# Mutating a minibinder against MutS

The target is the DNA mismatch repair protein MutS from Verrucomicrobiaceae, possibly a single domain of it.

Target sequence: MDDEEPVEILIRDEIDLHTFRPNEIGELLPEYFHACREKGILAVRVIHGKGTGTLREGVVRLLDKLPEVESYQAAGAGSGGWGATWVYLAPL

Starting binder: MSREERRRRRRKRFLERALESFEEEGFSEEEIEKARRIMEALMDSPEEEMYEIVRKYSSGASVKFKLYMSQFLMQFMEMLEEEEEEEEEEEAQ

Structure prediction before any mutation:
């Protein structure tokens, strides 16, 4: 087993919003979506967690405003189980 | 070699490769040094503190830096989970 393939691609189809303060998300998610679209990644899972649901609500409001977002849907317990939202992006 | 020593060596290699990826993305030397310090702090921290460490020490950095640092942390935690699963399988043998 060889671990020489480290993080060659740092942008993946999943982002965990717990590494950000809530007021940073409005500028960060569009940047993440753009980076994904540049790499041809058009289905991404946004993890907002189980807190009070306030982060999830803010994410959904942002997704409704972003033209690059074609659709989104809540992830079920079997799809990630973490309070996550699947987001489907228009190609560049 | 003890399990602790094996874990630390694996984690150190992961961090070094992640820093090379930051360099390839064109971050400044100051940004690379900031990433190094955060990653080194993660080596000795419990998992439940890692999100706060990244959030705190990435404060004031560029959006691009925060994005890449977040992606790094997610992948680092995946590696830690894989480590734990492998060790549990070894013990179940």
């Amino acid at each position: 087993m060889d671990d020489e393939e480290p993080v060659e691609i740092l942008i993946r189809d999943e982002i965990d919003l717990h590494t950000f303060r809530p007021n940073e998300i409005g500028e960060l998610l569009p940047e993440y979506f753009h980076a994904c679209r540049e790499k041809g990644i058009l289905a991404v899972r946004v993890i907002h967690g189980k807190g009070t649901g306030t982060l999830r609500e803010g994410v959904v409001r942002l997704l409704d405003k972003l033209p690059e977002v074609e659709s989104y849907q809540a992830a079920g317990a079997g799809s990630g189980g973490w309070g996550a939202t699947w987001v489907y992006l228009a190609p560049l | 070699m003890s399990r602790e020593e094996r874990r630390r060596r694996r984690r150190k290699r992961f961090l070094e490769r992640a820093l090379e990826s930051f360099e390839e993305e064109g971050f400044s030397e100051e940004e690379i040094e900031k990433a190094r310090r955060i990653m080194e702090a993660l080596m000795d921290s419990p998992e439940e503190e890692m999100y706060e460490i990244v959030r705190k020490y990435s404060s004031g950095a560029s959006v691009k830096f925060k994005l890449y640092m977040s992606q790094f942390l997610m992948q680092f935690m995946e590696m830690l989970e894989e480590e734990e699963e492998e060790e549990e399988e070894e013990e179940a043998q």

Nothing here is measured: the structures and the effects on binding are all computational predictions.

Mutant 1. Mutating arginine 10 to glutamate and leucine 73 to valine leaves predicted binding on par with the starting design, our incumbent. Binder position 10, in helix 1, has no lasting contact either way. In helix 4, Leu73 rests against target Thr19, which the shorter valine only grazes. That contact seems dispensable, but neither mutation is kept.

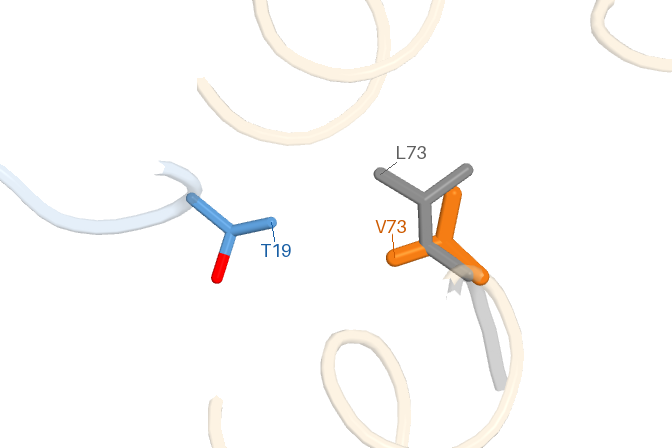
Leucine 73 to valine beside target Thr19, with the old side chain gray, the new one orange and the target residue blue. These views use one predicted model apiece and draw its polar contacts as dashes; the text counts only contacts that most of the models share.

Mutant 2. Next is tyrosine 68 to asparagine, which is predicted to be about indistinguishable from the incumbent. This helix 4 side chain trades contact with target Ile11 for target Ile9. An aromatic ring is apparently not required here, though without a gain Tyr68 stays.

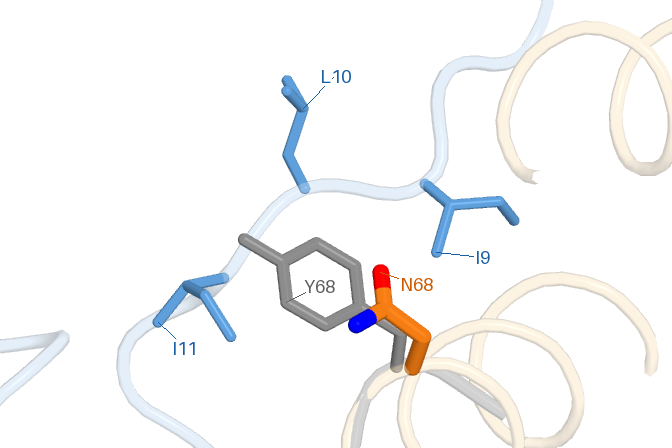
Tyrosine 68 to asparagine, with target Ile9, Leu10 and Ile11.

Mutant 3. Here we examine tyrosine 68 to phenylalanine with methionine 74 to lysine. Predicted binding is greatly diminished, and the pair is dropped. Phe68 still touches target Ile11, and Lys74, also in helix 4, adds a salt bridge to target Glu14. However, binder Arg55, Ser70 and Gln71 lose packing against target Phe20, Thr19 and Ile11, respectively. The salt bridge may not repay the cost of stripping water from a lysine, although neither mutation is isolated.

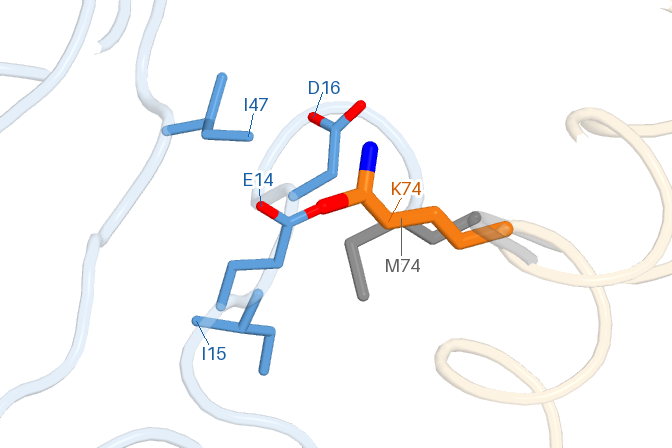
Methionine 74 to lysine, with target Glu14, Ile15, Asp16 and Ile47.

Mutant 4. After arginine 17 to glutamate and leucine 67 to tyrosine, computed binding is much weaker, so the incumbent stands. Leu67, in helix 4, sits among target Ile11, Glu31 and Tyr32. Tyrosine leaves Glu31, reaches target Ile15 and hydrogen-bonds to the target backbone at Arg12 and Glu14, while Glu17, in helix 1, bonds to it at Val7. Yet binder Tyr51, Val63 and Lys66 each lose a contact, so the new bonds may come at the expense of the overall fit.

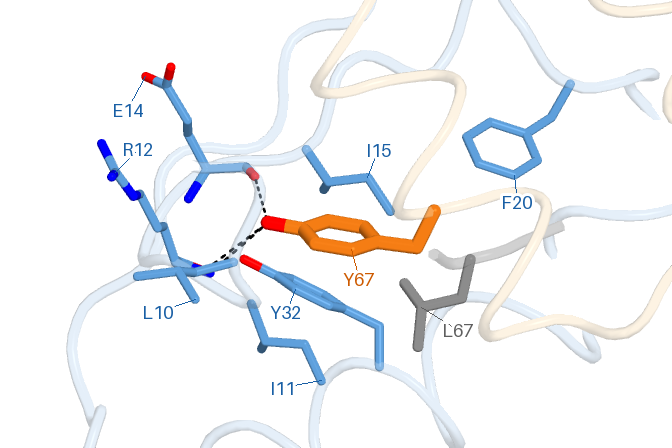
Leucine 67 to tyrosine, with target Ile11, Arg12, Glu14, Ile15 and Tyr32.

Mutant 5. In terms of predicted binding, glutamine 71 to asparagine leaves the binder level with the incumbent and is not adopted. From helix 4, Gln71 touches target Ile11 and hydrogen-bonds to the target backbone at Arg12 and Glu14. The shorter amide bonds at Leu10 instead, and binder Gln75 finds the backbone of target Glu8, which plausibly compensates.

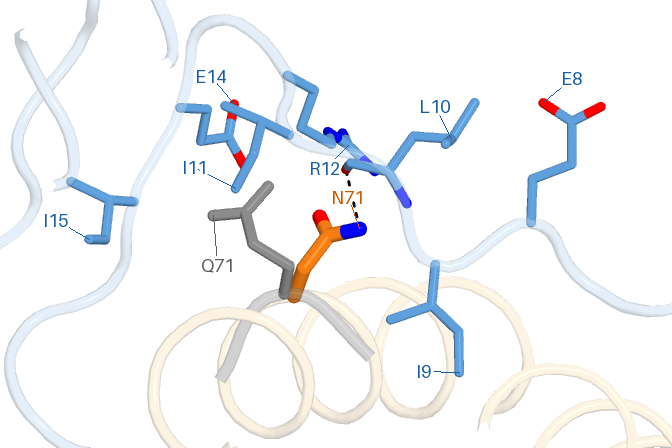
Glutamine 71 to asparagine, with target Leu10, Ile11, Arg12 and Glu14.

Mutant 6. Now take alanine 18 to valine with tyrosine 68 to phenylalanine: modelled binding is much like that of the incumbent, which stays. Val18 gives helix 1 a new contact with target Leu10, and Phe68 lies against target Leu10 and Ile11, to no evident benefit. Since Phe68 is tolerated here, Lys74 becomes the likelier culprit in mutant 3.

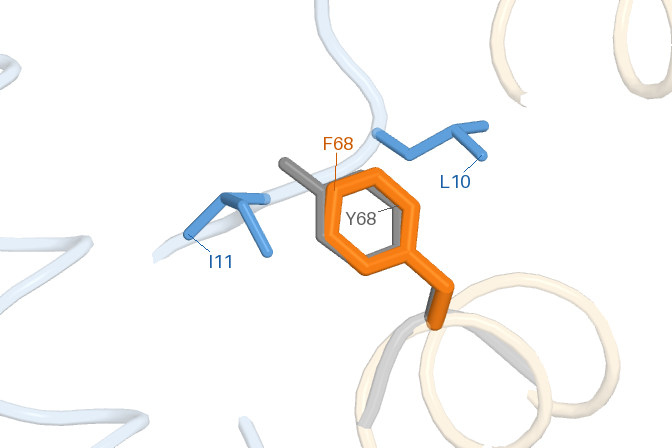
Tyrosine 68 to phenylalanine, with target Leu10 and Ile11.

Mutant 7. Here the mutations are arginine 17 to tyrosine and leucine 67 to phenylalanine. Predicted binding is essentially unaffected, and neither is retained. Tyr17 settles against target Val7, which arginine only brushes. Phe67 preserves leucine's contacts and adds target Ala35, so a ring without a hydroxyl seems to fit, at least in this combination.

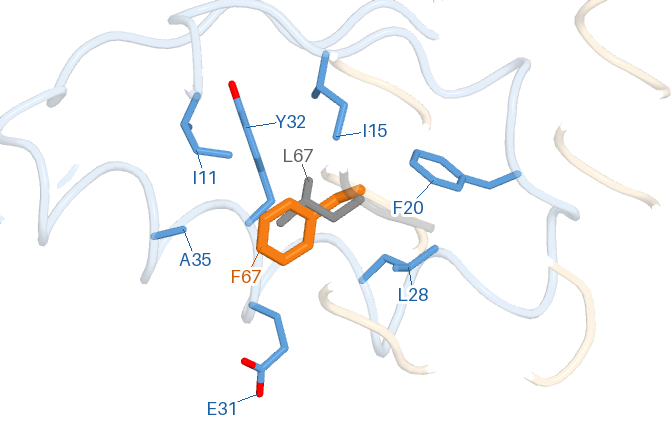
Leucine 67 to phenylalanine, with target Ile11, Glu31, Tyr32 and Ala35.

Mutant 8. Binding after tyrosine 68 to methionine is predicted to be stronger, making this the new incumbent. Met68 shifts the contact from target Ile11 to Ile9, and binder Arg13 gains a salt bridge with target Glu4. Asparagine also reaches Ile9, without benefit, so the advantage probably lies in meeting that isoleucine with a flexible, nonpolar side chain.

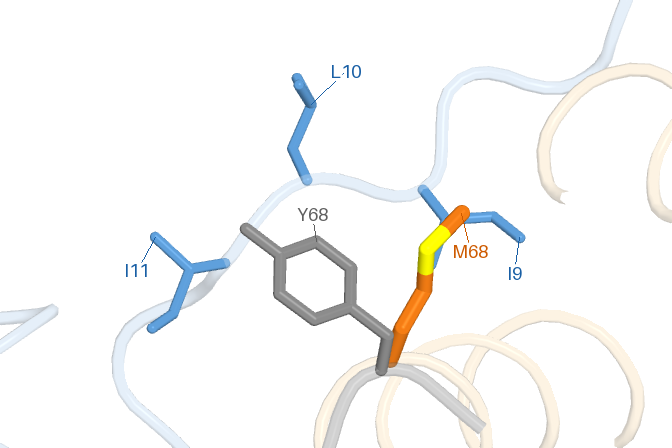
Tyrosine 68 to methionine, with target Ile9, Leu10 and Ile11.

Mutant 9. Together, glutamine 71 to tyrosine and glutamine 75 to phenylalanine make predicted binding far inferior to the incumbent's, and both are discarded. Tyr71 retains the backbone bonds to target Arg12 and Glu14, and Phe75, a helical turn further on, leans on that arginine. Meanwhile, binder Arg13 parts from target Glu4, and binder Ser21 from target Ile9. The added bulk may displace helix 1, since the local contacts show no obvious fault.

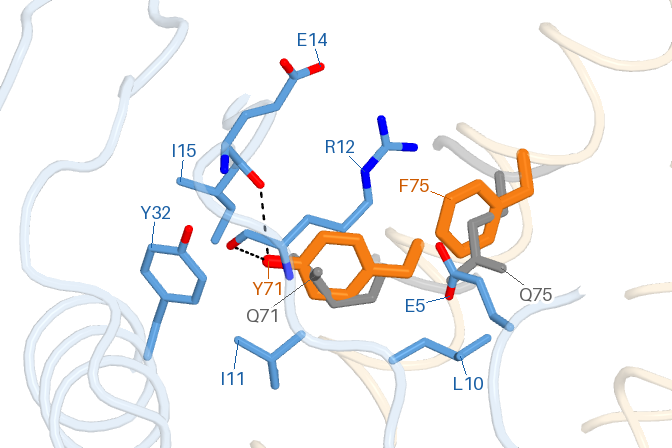
Glutamine 71 to tyrosine and glutamine 75 to phenylalanine, with target Ile11, Arg12 and Glu14.

Mutant 10. Consider phenylalanine 14 to tyrosine with arginine 17 to serine: the pair is expected to bind more tightly than the incumbent and is carried forward. Tyr14 stays against target Val7. Where Arg17 hydrogen-bonds to the target backbone at Glu5, the small serine does so at Val7. Binder Ala18 now touches that valine too, and binder Gln75 bonds to the backbone of target Glu8. Helix 1 may fit this loop more snugly, but neither mutation can take sole credit.

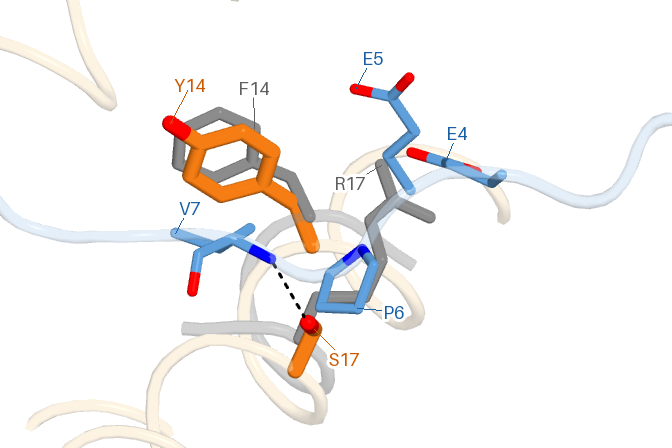
Arginine 17 to serine and phenylalanine 14 to tyrosine, with target Glu4, Glu5, Pro6 and Val7.

Mutant 11. Here we look at serine 17 to asparagine with leucine 67 to valine. Computed binding falls sharply, and the incumbent holds. Asn17 loses the backbone bond to target Val7. The incumbent's Leu67 spans target Leu28, Glu31 and Tyr32, whereas the shorter valine reaches only the tyrosine. Either loss could be responsible.

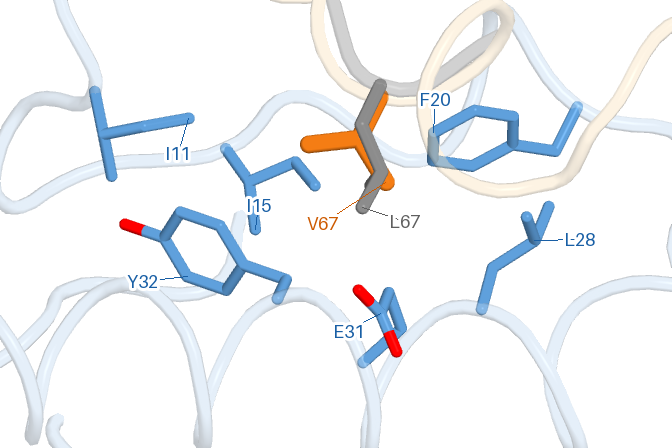
Leucine 67 to valine, with target Leu28, Glu31 and Tyr32.

Mutant 12. After serine 17 to glutamate and leucine 67 to phenylalanine, predicted binding is much weaker, and neither is kept. Glu17 maintains the bond to target Val7, while Phe67 exchanges target Leu28 and Glu31 for Ile11 and Ala35. Phe67 is tolerated in mutant 7, and Glu17 also appears in mutant 4, so suspicion falls on a negative charge near the target's acidic N-terminus. The background has changed, though, and Phe67 may contribute.

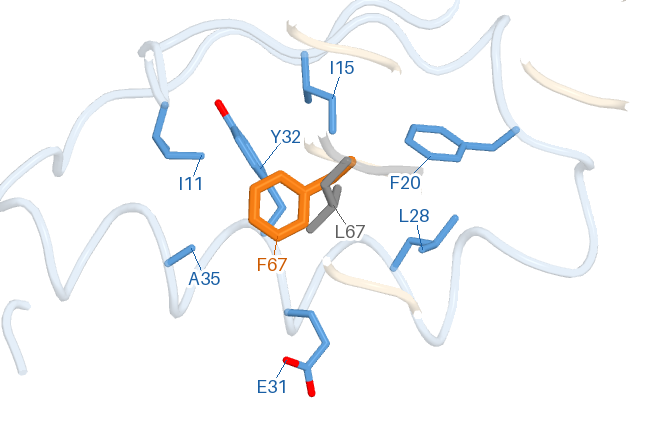
Leucine 67 to phenylalanine, with target Ile11, Leu28, Glu31, Tyr32 and Ala35.

Mutant 13. For binding the target, methionine 68 to arginine with glutamine 71 to lysine is predicted to be far inferior to the incumbent and is set aside. The mutant cannot be placed reliably on the target, so its contacts are unknown. Presumably, long cationic side chains are poor substitutes for a methionine against target Ile9, an amide bonded to the target backbone, or both.

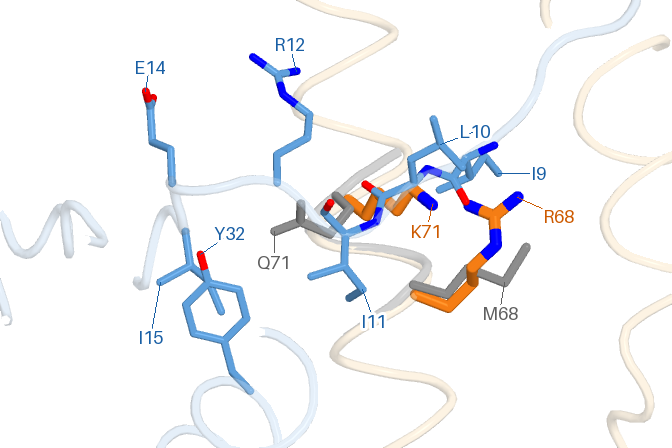
Glutamine 71 to lysine and methionine 68 to arginine, overlaid on the incumbent's pose, with target Ile9, Ile11, Arg12 and Glu14.

Mutant 14. Next come methionine 1 to glutamate and lysine 34 to arginine, computed to be roughly indistinguishable from the incumbent, which remains. These positions, at the binder's N-terminus and in helix 2, make no persistent contact with the target before or after.

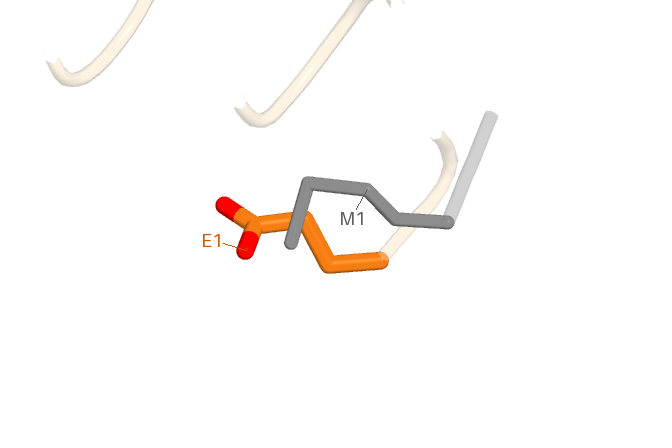
Methionine 1 to glutamate, with no target residue near enough to draw.

Mutant 15. Here we examine serine 21 to alanine with serine 70 to asparagine. Predicted binding is enhanced, and this becomes the incumbent. In helix 1, position 21 gives up a backbone bond to target Val7 for nonpolar contact with target Ile9. In helix 4, Asn70 keeps serine's hydrogen bond to target Thr19 and contact with target Phe20, and its longer amide also bonds to the backbone of target Asp16. Both changes look favorable, but their contributions cannot be separated.

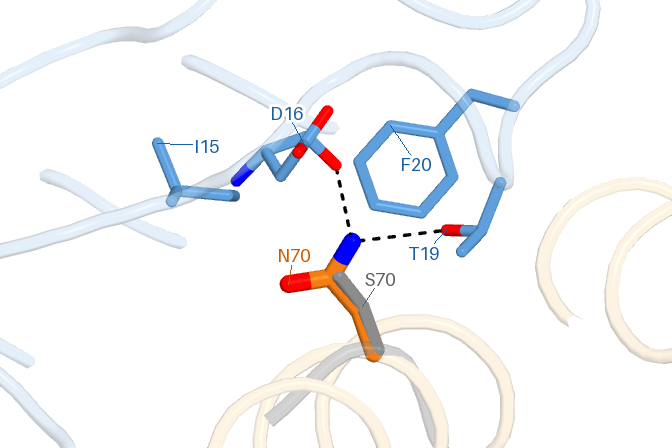
Serine 70 to asparagine, with target Ile15, Asp16, Thr19 and Phe20.

Mutant 16. After arginine 9 to glutamate and valine 54 to alanine, modelled binding is far weaker, and the pair is rejected. Binder position 9 has no stable contact either way, but trimming Val54 in helix 3 removes its contact with target Thr19. Binder Tyr51 and Arg55 also lose their hydrogen bonds to target Asp16 and His18, and Arg55 ends up near the like charge of target Arg21. Val54 probably helps seat this helix, although an effect of binder Glu9 is not excluded.

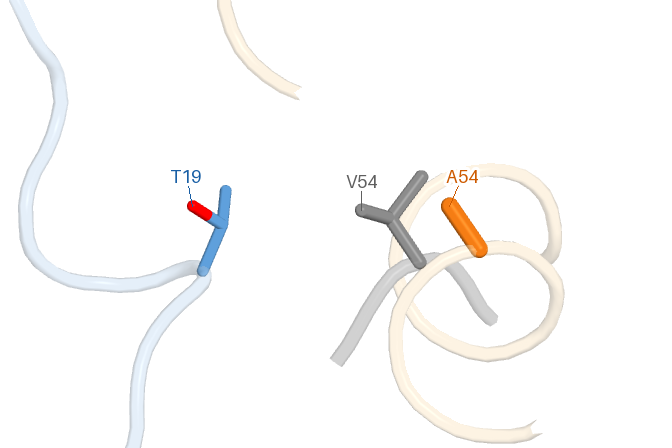
Valine 54 to alanine, with target Thr19.

Mutant 17. Glutamate 24 to arginine with tyrosine 57 to asparagine leaves expected binding on par with the incumbent, so neither is adopted. Arg24, in helix 1, gains a hydrogen bond to the backbone of target Val7, while position 57, in helix 3, remains unengaged. Ordering a long, flexible side chain may cost about what the bond returns.

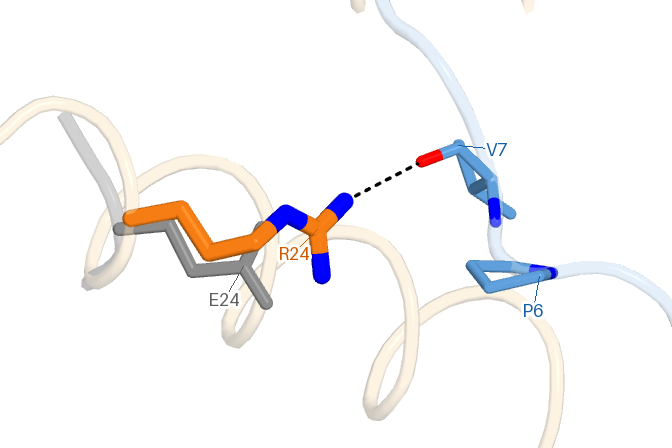
Glutamate 24 to arginine, with target Pro6 and Val7.

The best design is mutant 15, which carries phenylalanine 14 to tyrosine, arginine 17 to serine, serine 21 to alanine, tyrosine 68 to methionine and serine 70 to asparagine. Its interface is modelled with confidence, and it is predicted to bind far better than the starting design.

Final binder: MSREERRRRRRKRYLESALEAFEEEGFSEEEIEKARRIMEALMDSPEEEMYEIVRKYSSGASVKFKLMMNQFLMQFMEMLEEEEEEEEEEEAQ

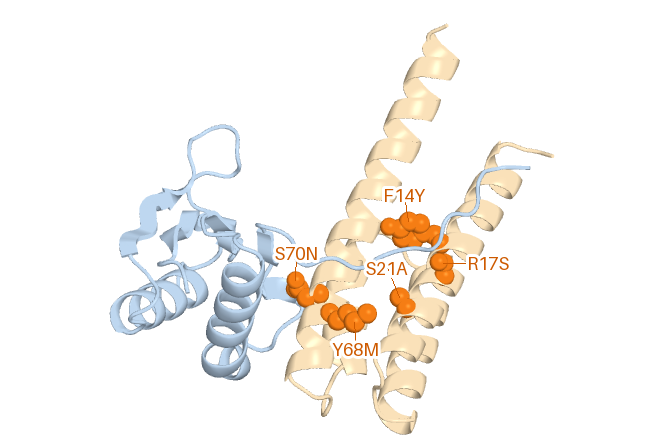
The final complex, with the target pale blue, the binder pale orange and the side chains that differ from the start as orange spheres.

Along the target's N-terminal loop, the predictions favor close, largely nonpolar contact. An aromatic residue at binder position 14 and a backbone-bonding serine at 17 meet target Val7, while binder Ala21, Phe22, Met68 and Phe72 gather around target Ile9. Of the retained mutations, only Met68 shows its benefit in isolation.

On helix 4, they favor leucine at 67 against target Leu28, Glu31 and Tyr32, neutral amides at 70, 71 and 75 to bond with the target backbone, and methionine at 74. Binder Lys66 and Glu78 add salt bridges to target Glu24 and Arg12, though neither is tested. On helix 3, they favor keeping Tyr51, Val54 and Arg55 around target Thr19.

They argue against shrinking binder positions 54 or 67, putting tyrosine at 67 or glutamate at 17, placing rings at both 71 and 75, and introducing positive charge at 68, 71 or 74. Each of these warnings rests on paired mutations. An extra hydrogen bond or salt bridge is no guarantee of better predicted binding, especially when contacts elsewhere are lost with it.